A nanobody against the outer-membrane lipoprotein LolB

The target is LolB, a bacterial outer-membrane lipoprotein that receives other lipoproteins and places them in the outer membrane; the sequence used may be one domain of it: MKHAPVILVCLMLMLQGCATQPDRAPTEPGRSAEAISNWILTGKLGVTRGKRRDFVAINRWNQEGNRYDIQLSSTLFGLGAARLSGSHDRVILEQGDERYVANNPEALIEDALGLALPLQALQWWVRGLPAPEQPAIRIRTSDDGQARLFTQHGWQVKLSRFQRHHGFELPGRIDLQRENLHIRLVITSWHLN

The binder is a nanobody, a single antibody domain, and it starts from this sequence: EVQLQASGGGFVQPGGSLRLSCAASGYTSGIYAMGWFRQAPGKEREFVSAINLRLPNKTYYADSVKGRFTISRDNSKNTVYLQMNSLRAEDTATYYCAPSTLILNPYNEESYDYWGQGTQVTVSS

In silico complex, binder last:
Amino acid sequence: MKHAPVILVCLMLMLQGCATQPDRAPTEPGRSAEAISNWILTGKLGVTRGKRRDFVAINRWNQEGNRYDIQLSSTLFGLGAARLSGSHDRVILEQGDERYVANNPEALIEDALGLALPLQALQWWVRGLPAPEQPAIRIRTSDDGQARLFTQHGWQVKLSRFQRHHGFELPGRIDLQRENLHIRLVITSWHLN
Amino acid sequence: EVQLQASGGGFVQPGGSLRLSCAASGYTSGIYAMGWFRQAPGKEREFVSAINLRLPNKTYYADSVKGRFTISRDNSKNTVYLQMNSLRAEDTATYYCAPSTLILNPYNEESYDYWGQGTQVTVSS
């Protein structure tokens, strides 16, 4: 009783800590996450524009340095798997018997899907990191402590559902907002190399 | 906003052919795909075919029309065509074309932004 401030903090945490440890967003992306350059993830990409909402599965996103190999499929009708592979200045899109080659990944994705997906920056955001080319601004943590928010490259970015993977704190959900376009990536698995 | 006008319907005997046109007017720079759907009386609208407007040779077909129908485009005329061969009585329907600004699932009618008036195709002996 006499150490109520200390006992309150410790006992409250110990008593409530038996119940839960909240998912905490890091206030700073871990420097250890910058060391992750090889990884495989699976997930689901949701896109909302105005009243329109669509989904695509990420069956496998393999990243090795600046090279990627992403296998996609529609969640409706089980339609054609698409494969997107490449680097900063060369991309190949394969779907069925068709193969498209370009030197701008974001432009090819936009032509193929109608979606200005910021693939270069997204490679950093999925690791809980801002992209390195421009400073992130308005960096903050949500009121409940469970999300990290910032603005970068004209996108409002929210990283949430942080979980530990091999000692790294990685987001399980990435929300991107720009005008009337909302993109949600839900990561269902990680394999770190 | 873009307007799409379907035309080229008509009456044809079974085994015959028709070519439908879907001409775009207005602001077209935000359109990435065009789709053909059809609706017979008393039935729901169903997917027929779609084409990507930005990438070459990227086309989609319902199983029921694959091998008989061919979708194509002429970007200089902002027009998409549906060549319908080996027509059957069950192809009788009103055919609609619709634009899409987001092509994550080209087979789903909810991926298309709005619908104009259609063109009637009647296959009858």
């Amino acid at each position: 009783m006499k150490h109520a401030p200390v006992i309150l903090v410790c006992l409250m945490l110990m008593l409530q800590g038996c119940a839960t440890q909240p998912d905490r967003a890091p206030t700073e992306p871990g420097r250890s996450a910058e060391a992750i350059s090889n990884w495989i993830l699976t997930g689901k990409l949701g896109v909302t524009r105005g009243k329109r909402r669509d989904f695509v599965a990420i069956n496998r996103w393999n990243q090795e340095g600046n090279r990627y190999d992403i296998q996609l499929s529609s969640t409706l009708f089980g339609l054609g798997a698409a494969r997107l592979s490449g680097s900063h200045d060369r991309v190949i899109l394969e779907q069925g018997d068709e193969r498209y080659v370009a030197n701008n990944p974001e432009a090819l994705i936009e032509d193929a899907l109608g979606l200005a997906l910021p693939l270069q920056a997204l490679q950093w955001w999925v690791r809980g990191l801002p992209a390195p080319e421009q400073p992130a601004i308005r960096i903050r943590t949500s009121d409940d402590g469970q999300a990290r928010l910032f603005t970068q490259h004209g996108w409002q970015v929210k990283l949430s559902r942080f979980q530990r993977h091999h000692g790294f704190e990685l987001p399980g959900r990435i929300d991107l907002q720009r005008e009337n376009l909302h993109i949600r990536l839900v990561i269902t698995s990680w394999h770190l190399n | 906003e873009v307007q799409l006008q379907a035309s080229g319907g008509g009456f044809v005997q079974p085994g015959g052919s028709l070519r439908l046109s879907c001409a775009a007017s207005g602001y077209t720079s935000g359109i990435y795909a065009m789709g053909w759907f059809r609706q017979a009386p008393g039935k729901e609208r169903e997917f027929v075919s779609a084409i990507n407007l930005r990438l070459p040779n990227k086309t989609y077909y319902a199983d029921s029309v694959k091998g008989r129908f061919t979708i194509s485009r002429d970007n200089s005329k902002n027009t998409v065509y549906l060549q319908m061969n080996s027509l059957r009585a069950e192809d009788t329907a009103t055919y609609y074309c619709a634009p899409s600004t987001l092509i994550l699932n080209p087979y789903n009618e909810e991926s298309y932004d709005y619908w104009g008036q259609g063109t009637q195709v009647t296959v009858s002996s």

Residues are numbered sequentially along each chain as shown. The structures are modelled, and every verdict on binding comes from a computed score of the interface, not from a measurement.

The site on LolB combines a helical segment around L108 to L113 with neighbouring strands and loops. It offers greasy side chains (V47, L113, L115), an aromatic pair (F77 and Y100), and charges of both signs (R52, D54, E110, D111). In the starting design, CDR2 of the nanobody lies against the helix and Y100. There N52 hydrogen-bonds through its side chain to the backbone of D111 and A112, R54 forms a salt bridge with D111, and L55 and P56 pack on Y100. CDR3 covers the strands and loops, with L102, I103 and L104 on greasy surface, Y107 on F77, and D113 in a salt bridge with R52. From CDR1, Y32 hydrogen-bonds to E110.

The first round makes two mutations, N52H in CDR2 and L104G in CDR3. Predicted binding is much weaker, and the starting design remains the best design so far. Before the change, the side chain of N52 holds the backbone of D111 and A112, while L104 packs on V47, D54 and L113. Afterwards the model finds no reliable placement for the nanobody, so there are no new contacts to compare. Glycine has no side chain to cover that greasy patch, which may be part of the cause, but the two mutations are not separated here.

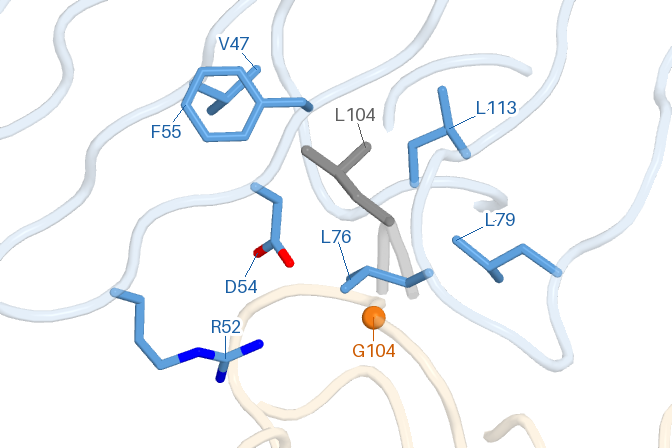
Close-up of L104G near V47, D54 and L113 of the target, with the old side chain in gray, the new one in orange and the target's residues in blue. Only one of the repeated predictions is pictured each time, with dashes for its possible hydrogen bonds; only those that persist from model to model count as bonds in the text.

The second round tests S100R, at the start of CDR3. Predicted affinity is much lower, so the starting design stays in place. S100 is a small residue that only grazes the target's R52. With arginine there, the modelled complex loses any dependable arrangement. A likely reason is charge: the mutation brings a second positive group close to R52, where like charges repel.

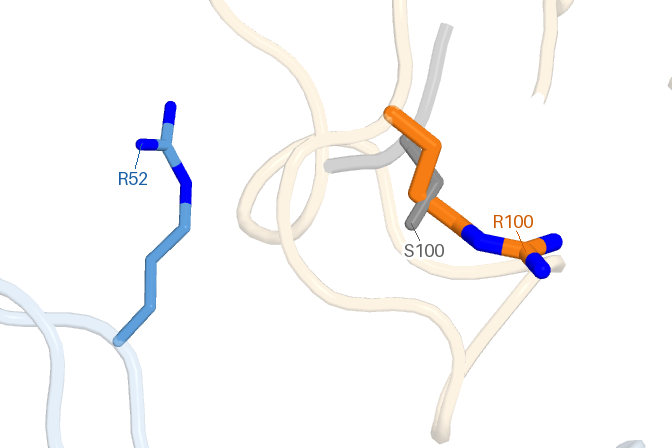
Close-up of S100R beside R52 of the target.

Next comes I103N, in the middle of CDR3. Predicted binding is about the same, and the starting design is kept. I103 packs on A112 and L113 and shares a backbone-to-backbone hydrogen bond with L113. N103 keeps that bond and still packs on L113, but it trades its packing on A112 for a side-chain hydrogen bond to the backbone of A112. Elsewhere, N105 loses its contact with L76 and Y107 its contact with F77. The new polar contact may roughly pay for the greasy ones given up.

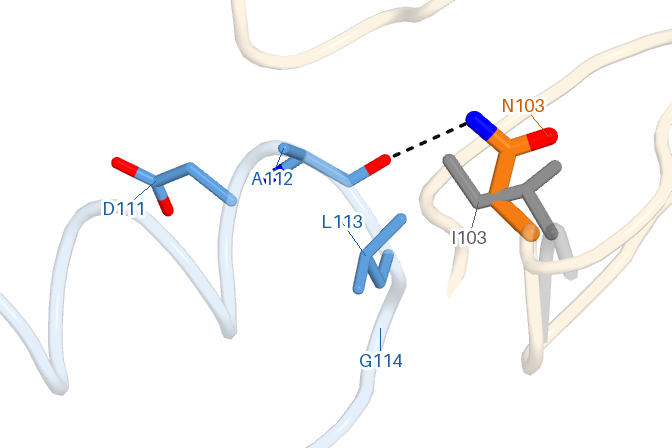
Close-up of I103N near A112 and L113 of the target.

The fourth round pairs Y107R with N108H, neighbours in CDR3. The prediction barely moves, and the starting design is again carried forward. Y107 packs on F77 at first, while N108 has no lasting contact with the target. After the change the roles swap: R107 touches nothing steadily and H108 packs on F77. L104 also gains contact with V56, while N52 loses its hydrogen bond to the backbone of A112. One aromatic ring seems to stand in for another on F77, which would fit the level result.

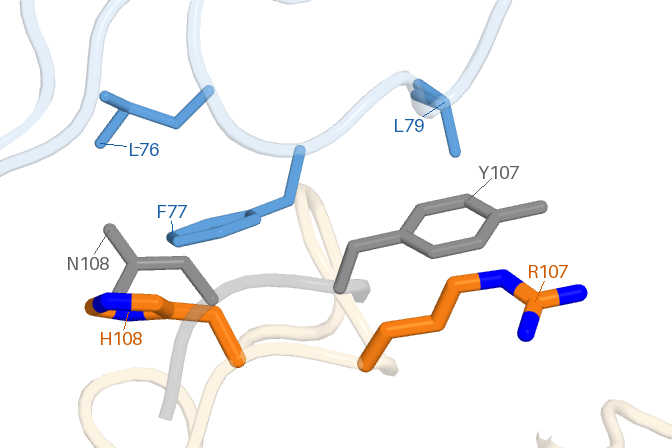
Close-up of Y107R and N108H near L76, F77 and L79 of the target.

In the fifth round the mutation is L55K, in CDR2. Predicted binding is much weaker, and the best design so far is unchanged. L55 sits among Y100, L108, D111 and A112. With lysine in its place, the model no longer settles on a trustworthy pose. Lysine could in principle be drawn to D111, but it also puts a charge where leucine met the greasy L108 and A112, and that is probably the larger effect.

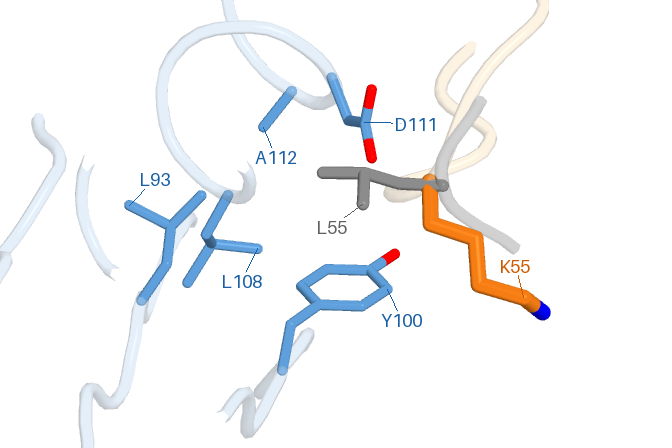
Close-up of L55K among Y100, L108, D111 and A112 of the target.

The sixth round combines R54K in CDR2 with Y107F in CDR3. Predicted affinity is much lower, and the starting design stands. R54 both packs on D111 and forms a salt bridge with it; K54 keeps the packing but not the salt bridge. F107 rests on F77 just as Y107 did, and L104 picks up V56. The lost salt bridge is the one visible setback and may matter, though it looks modest beside so large a drop, and a share for Y107F cannot be excluded.

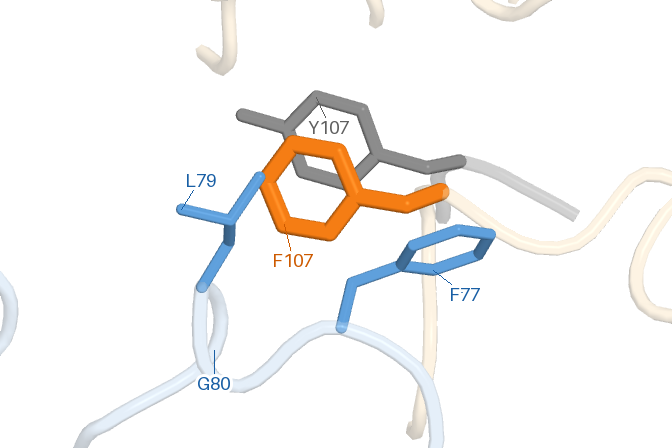
Close-up of Y107F near F77 and L79 of the target.

The seventh round joins I103N to Y107G, both in CDR3. Predicted binding is stronger, and this double mutant becomes the best design so far. N103 makes the same contacts as when I103N was tried alone: side chain to the backbone of A112, backbone to backbone with L113, and packing on L113. G107 gives up the packing on F77 and only brushes L79. Around them, L104 now reaches F55 and V56, and Y60 packs on L79, while S111 loses a backbone hydrogen bond to R52. Since I103N alone changed little, the gain appears to need Y107G, whether by itself or in combination; removing the bulky ring may let neighbouring residues sit closer.

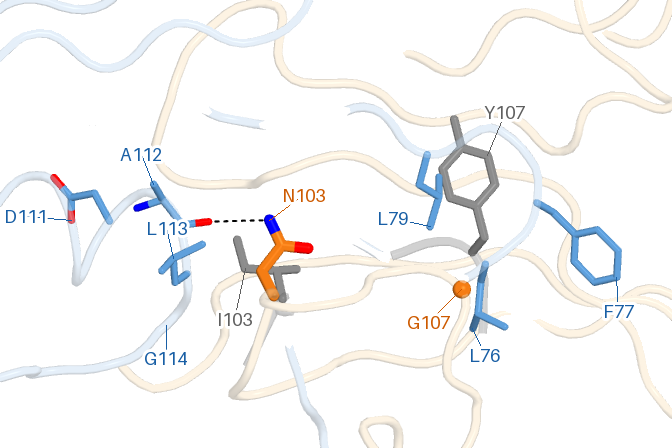
Close-up of I103N and Y107G near F77, L79, A112 and L113 of the target.

On this new background, the eighth round brings N52L and K58W, both in CDR2. Predicted binding is much weaker, and the double mutant is retained. N52 had bonded through its side chain to the backbone of D111 and A112; L52 only packs on A112. K58 had a hydrogen bond to Q95 and packed on Y100; W58 spreads over L93, Q95, E98 and Y100 without that bond. Y60 gains Q95, and L104 loses L115. More surface is covered around position 58, yet the result is poorer, perhaps because leucine cannot replace the hydrogen bonds of N52. The pair leaves the blame undivided.

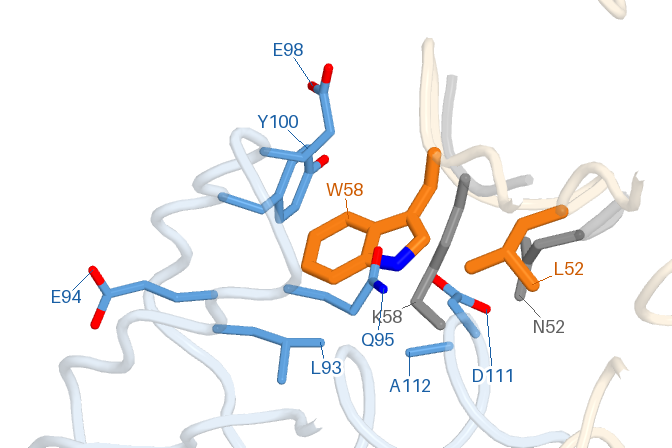
Close-up of N52L and K58W near Q95, Y100, D111 and A112 of the target.

The ninth round makes L55Y in CDR2 and L102K in CDR3. Predicted affinity is much lower, and the best design so far does not change. L55 again lies among Y100, L108, D111 and A112, while L102 packs on V47 and R52. The mutant has no dependable modelled pose. Lysine at 102 would put a positive charge near R52, a plausible source of trouble, but the effect of the larger, more polar tyrosine at 55 cannot be told apart from it.

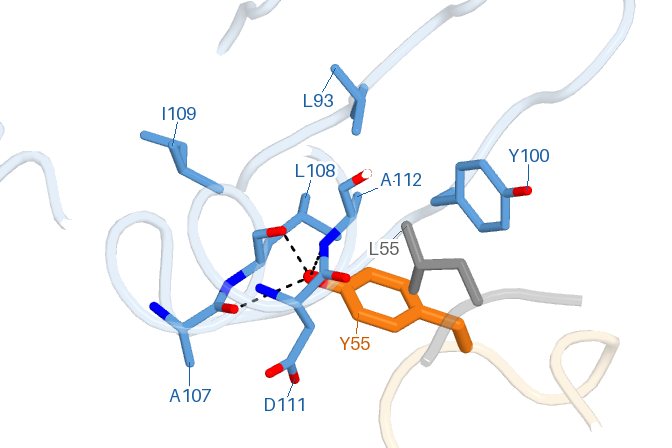
Close-up of L55Y near Y100, L108, D111 and A112 of the target.

P56I, in CDR2, is the mutation of the tenth round. Predicted binding is much weaker, so the double mutant is kept. P56 packs on Y100 and hydrogen-bonds to it through its own backbone. I56 does neither and has no lasting contact with the target. L55 also loses L108 and L104 loses F55, while S111 gains a hydrogen bond to D54. Isoleucine is greasy too, so greasiness alone does not seem to be enough here; losing both links to Y100 probably contributes.

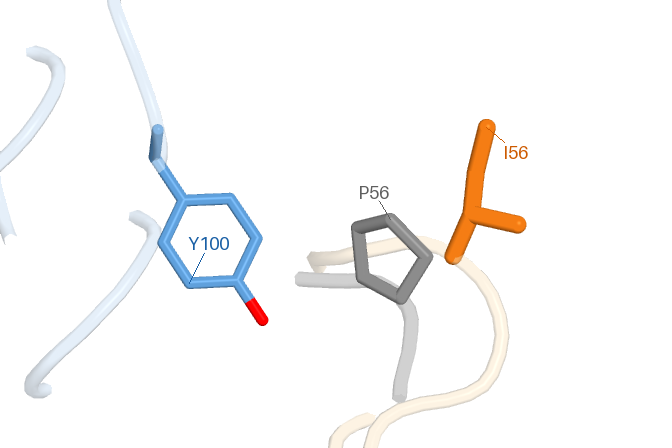
Close-up of P56I beside Y100 of the target.

In the eleventh round, N57D in CDR2 is made together with G107A in CDR3. Predicted binding is weaker, and the best design so far remains the double mutant. Residue 57 merely skims E98 and Y100, before and after. A107 packs on F77 and L79, where G107 just brushed L79, but Y60 lets go of L79. Aspartate adds a negative charge near E98, which may be unfavourable; how much each mutation costs is unknown.

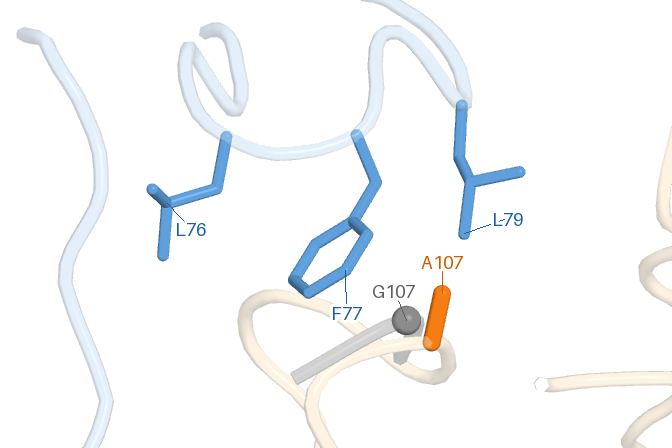
Close-up of G107A near F77 and L79 of the target.

The twelfth round changes the same CDR3 position alone, with G107I. Predicted affinity is much lower, and the double mutant is carried on. I107 gains packing on F77, and S111 a hydrogen bond to D54. Against that, L104 loses F55 and L115, and N108 loses the hydrogen bond from its side chain to the backbone of R53. The bulk of isoleucine may push these neighbours out of place, costing more than the contact with F77 returns.

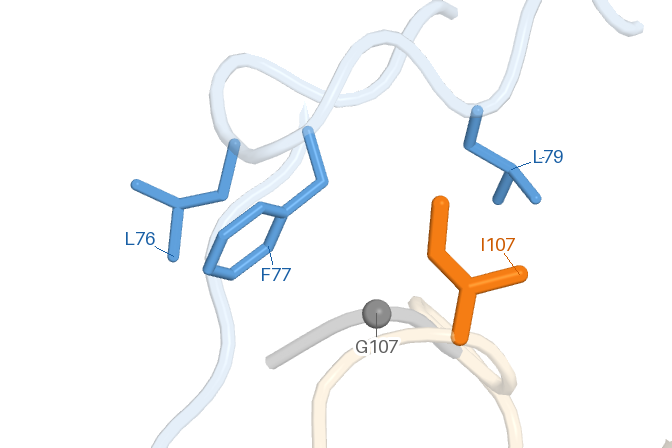
Close-up of G107I near F77 and L79 of the target.

The thirteenth round tries S111T, late in CDR3. Predicted binding is stronger, and the design with this mutation added becomes the best so far. S111 packs on D54, and T111 does the same. The listed contacts therefore do not explain the gain. Threonine is slightly larger and greasier than serine while keeping its hydroxyl, so a somewhat fuller fit is possible, but that is only a guess.

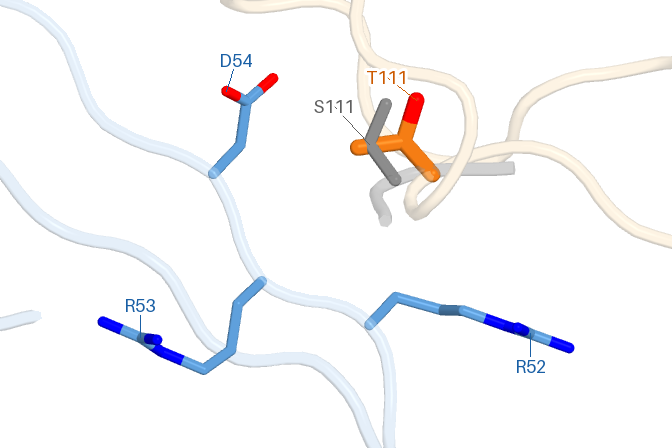
Close-up of S111T near R52 and D54 of the target.

The fourteenth round makes N52Q in CDR2 and D113N in CDR3. Predicted binding is much weaker, and the design with T111 is kept. The side chain of N52 bonds to the backbone of D111 and A112, and D113 packs on R52 and forms a salt bridge with it. No reliable pose is found for the mutant. N113 is neutral and could not keep that salt bridge, a probable loss, while glutamine at 52 is longer than asparagine; the two effects are tangled.

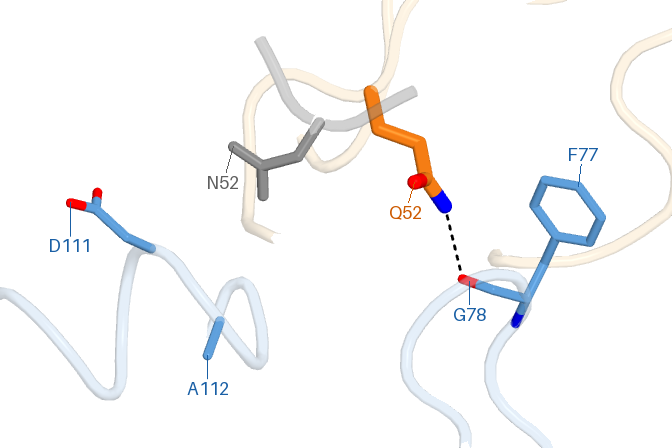
Close-up of N52Q near D111 and A112 of the target.

The fifteenth round replaces a greasy CDR3 side chain with an aromatic one, L104F. Predicted affinity is lower, and the best design so far is unchanged. L104 packs on D54, F55, V56, L113 and L115. F104 keeps all of these and adds L45 and V47. The contact list grows while the prediction falls, so contacts alone do not account for the result; the larger ring may simply fit this space less comfortably.

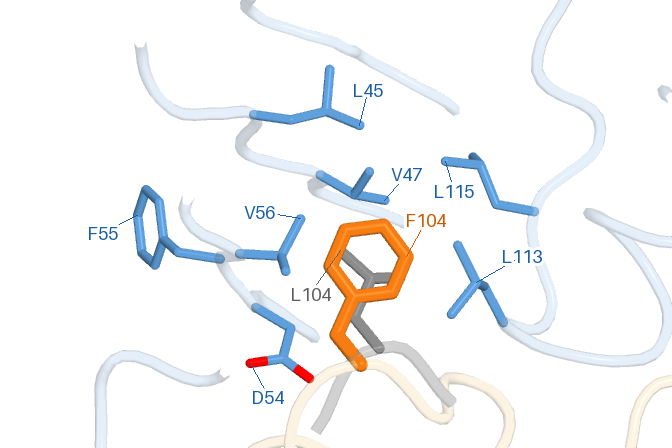
Close-up of L104F near V47, F55, V56, L113 and L115 of the target.

The sixteenth round goes to the same position with L104A. Predicted binding is much weaker, and the design with T111 is retained. The leucine meets the same five target residues as before, but with alanine the model offers no dependable pose. Alanine is still nonpolar, only much smaller, so it probably leaves much of this greasy patch uncovered.

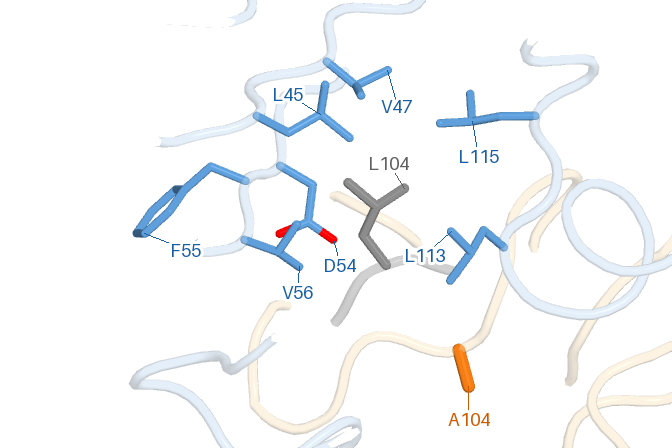
Close-up of L104A near F55, V56, L113 and L115 of the target, with the variant laid onto the earlier design's pose.

The seventeenth round returns to CDR2 with P56L. Predicted binding is much weaker, and the design with T111 remains the best. P56 packs on Y100 and bonds to it through its backbone; the leucine mutant has no reliable modelled placement. As with isoleucine, a greasy side chain of another shape does not appear to replace proline.

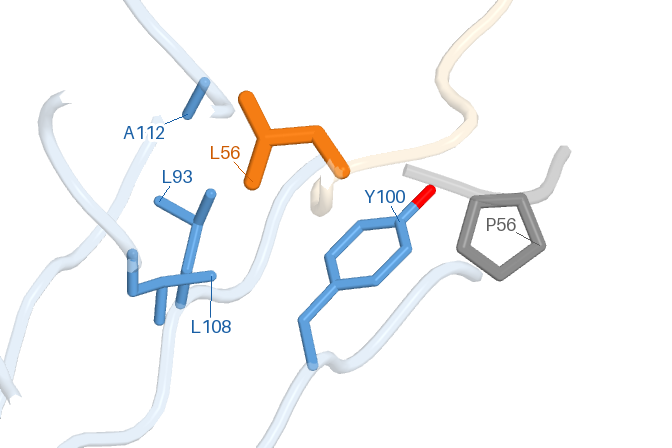
Close-up of P56L near Y100 and L108 of the target, with the variant laid onto the earlier design's pose.

The overall best is therefore the starting design with I103N, Y107G and S111T, and its predicted binding is far stronger than at the start: EVQLQASGGGFVQPGGSLRLSCAASGYTSGIYAMGWFRQAPGKEREFVSAINLRLPNKTYYADSVKGRFTISRDNSKNTVYLQMNSLRAEDTATYYCAPSTLNLNPGNEETYDYWGQGTQVTVSS

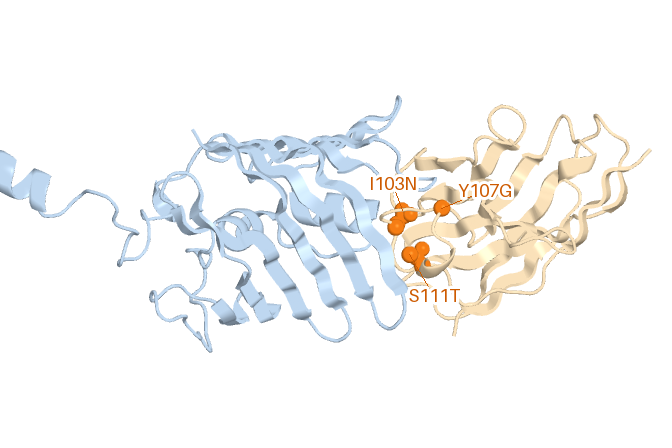
The whole final complex, with the target in pale blue, the binder in pale orange and the side chains that differ from the start as orange spheres.

Taken together, the predictions favor a binder that meets LolB with a few well-fitted side chains. Against Y100 and the helix, they favor leucine at 55 and proline at 56: lysine at 55 and either isoleucine or leucine at 56 cost a great deal. Asparagine at 52, bonded to the backbone of D111 and A112, looks valuable, since histidine, leucine and glutamine all came with large losses, though always beside a second mutation. Arginine at 54, facing D111, is likewise best kept, with the same reservation.

In CDR3, position 104 wants a greasy side chain of leucine's size, as alanine falls far short and phenylalanine does less well. Asparagine suits position 103 beside A112 and L113, but was neutral until paired with glycine at 107. In that setting glycine is favored over isoleucine, and probably over alanine, which was tried only alongside N57D. Threonine at 111 is preferred to serine, for reasons the contacts do not show. Near the target's R52, the predictions favor keeping the acidic D113 and avoiding added positive charge: arginine at 100 is very costly, and lysine at 102 fared badly in a pair. Above all, extra contact is no guarantee of a better prediction, as W58, I107 and F104 each show.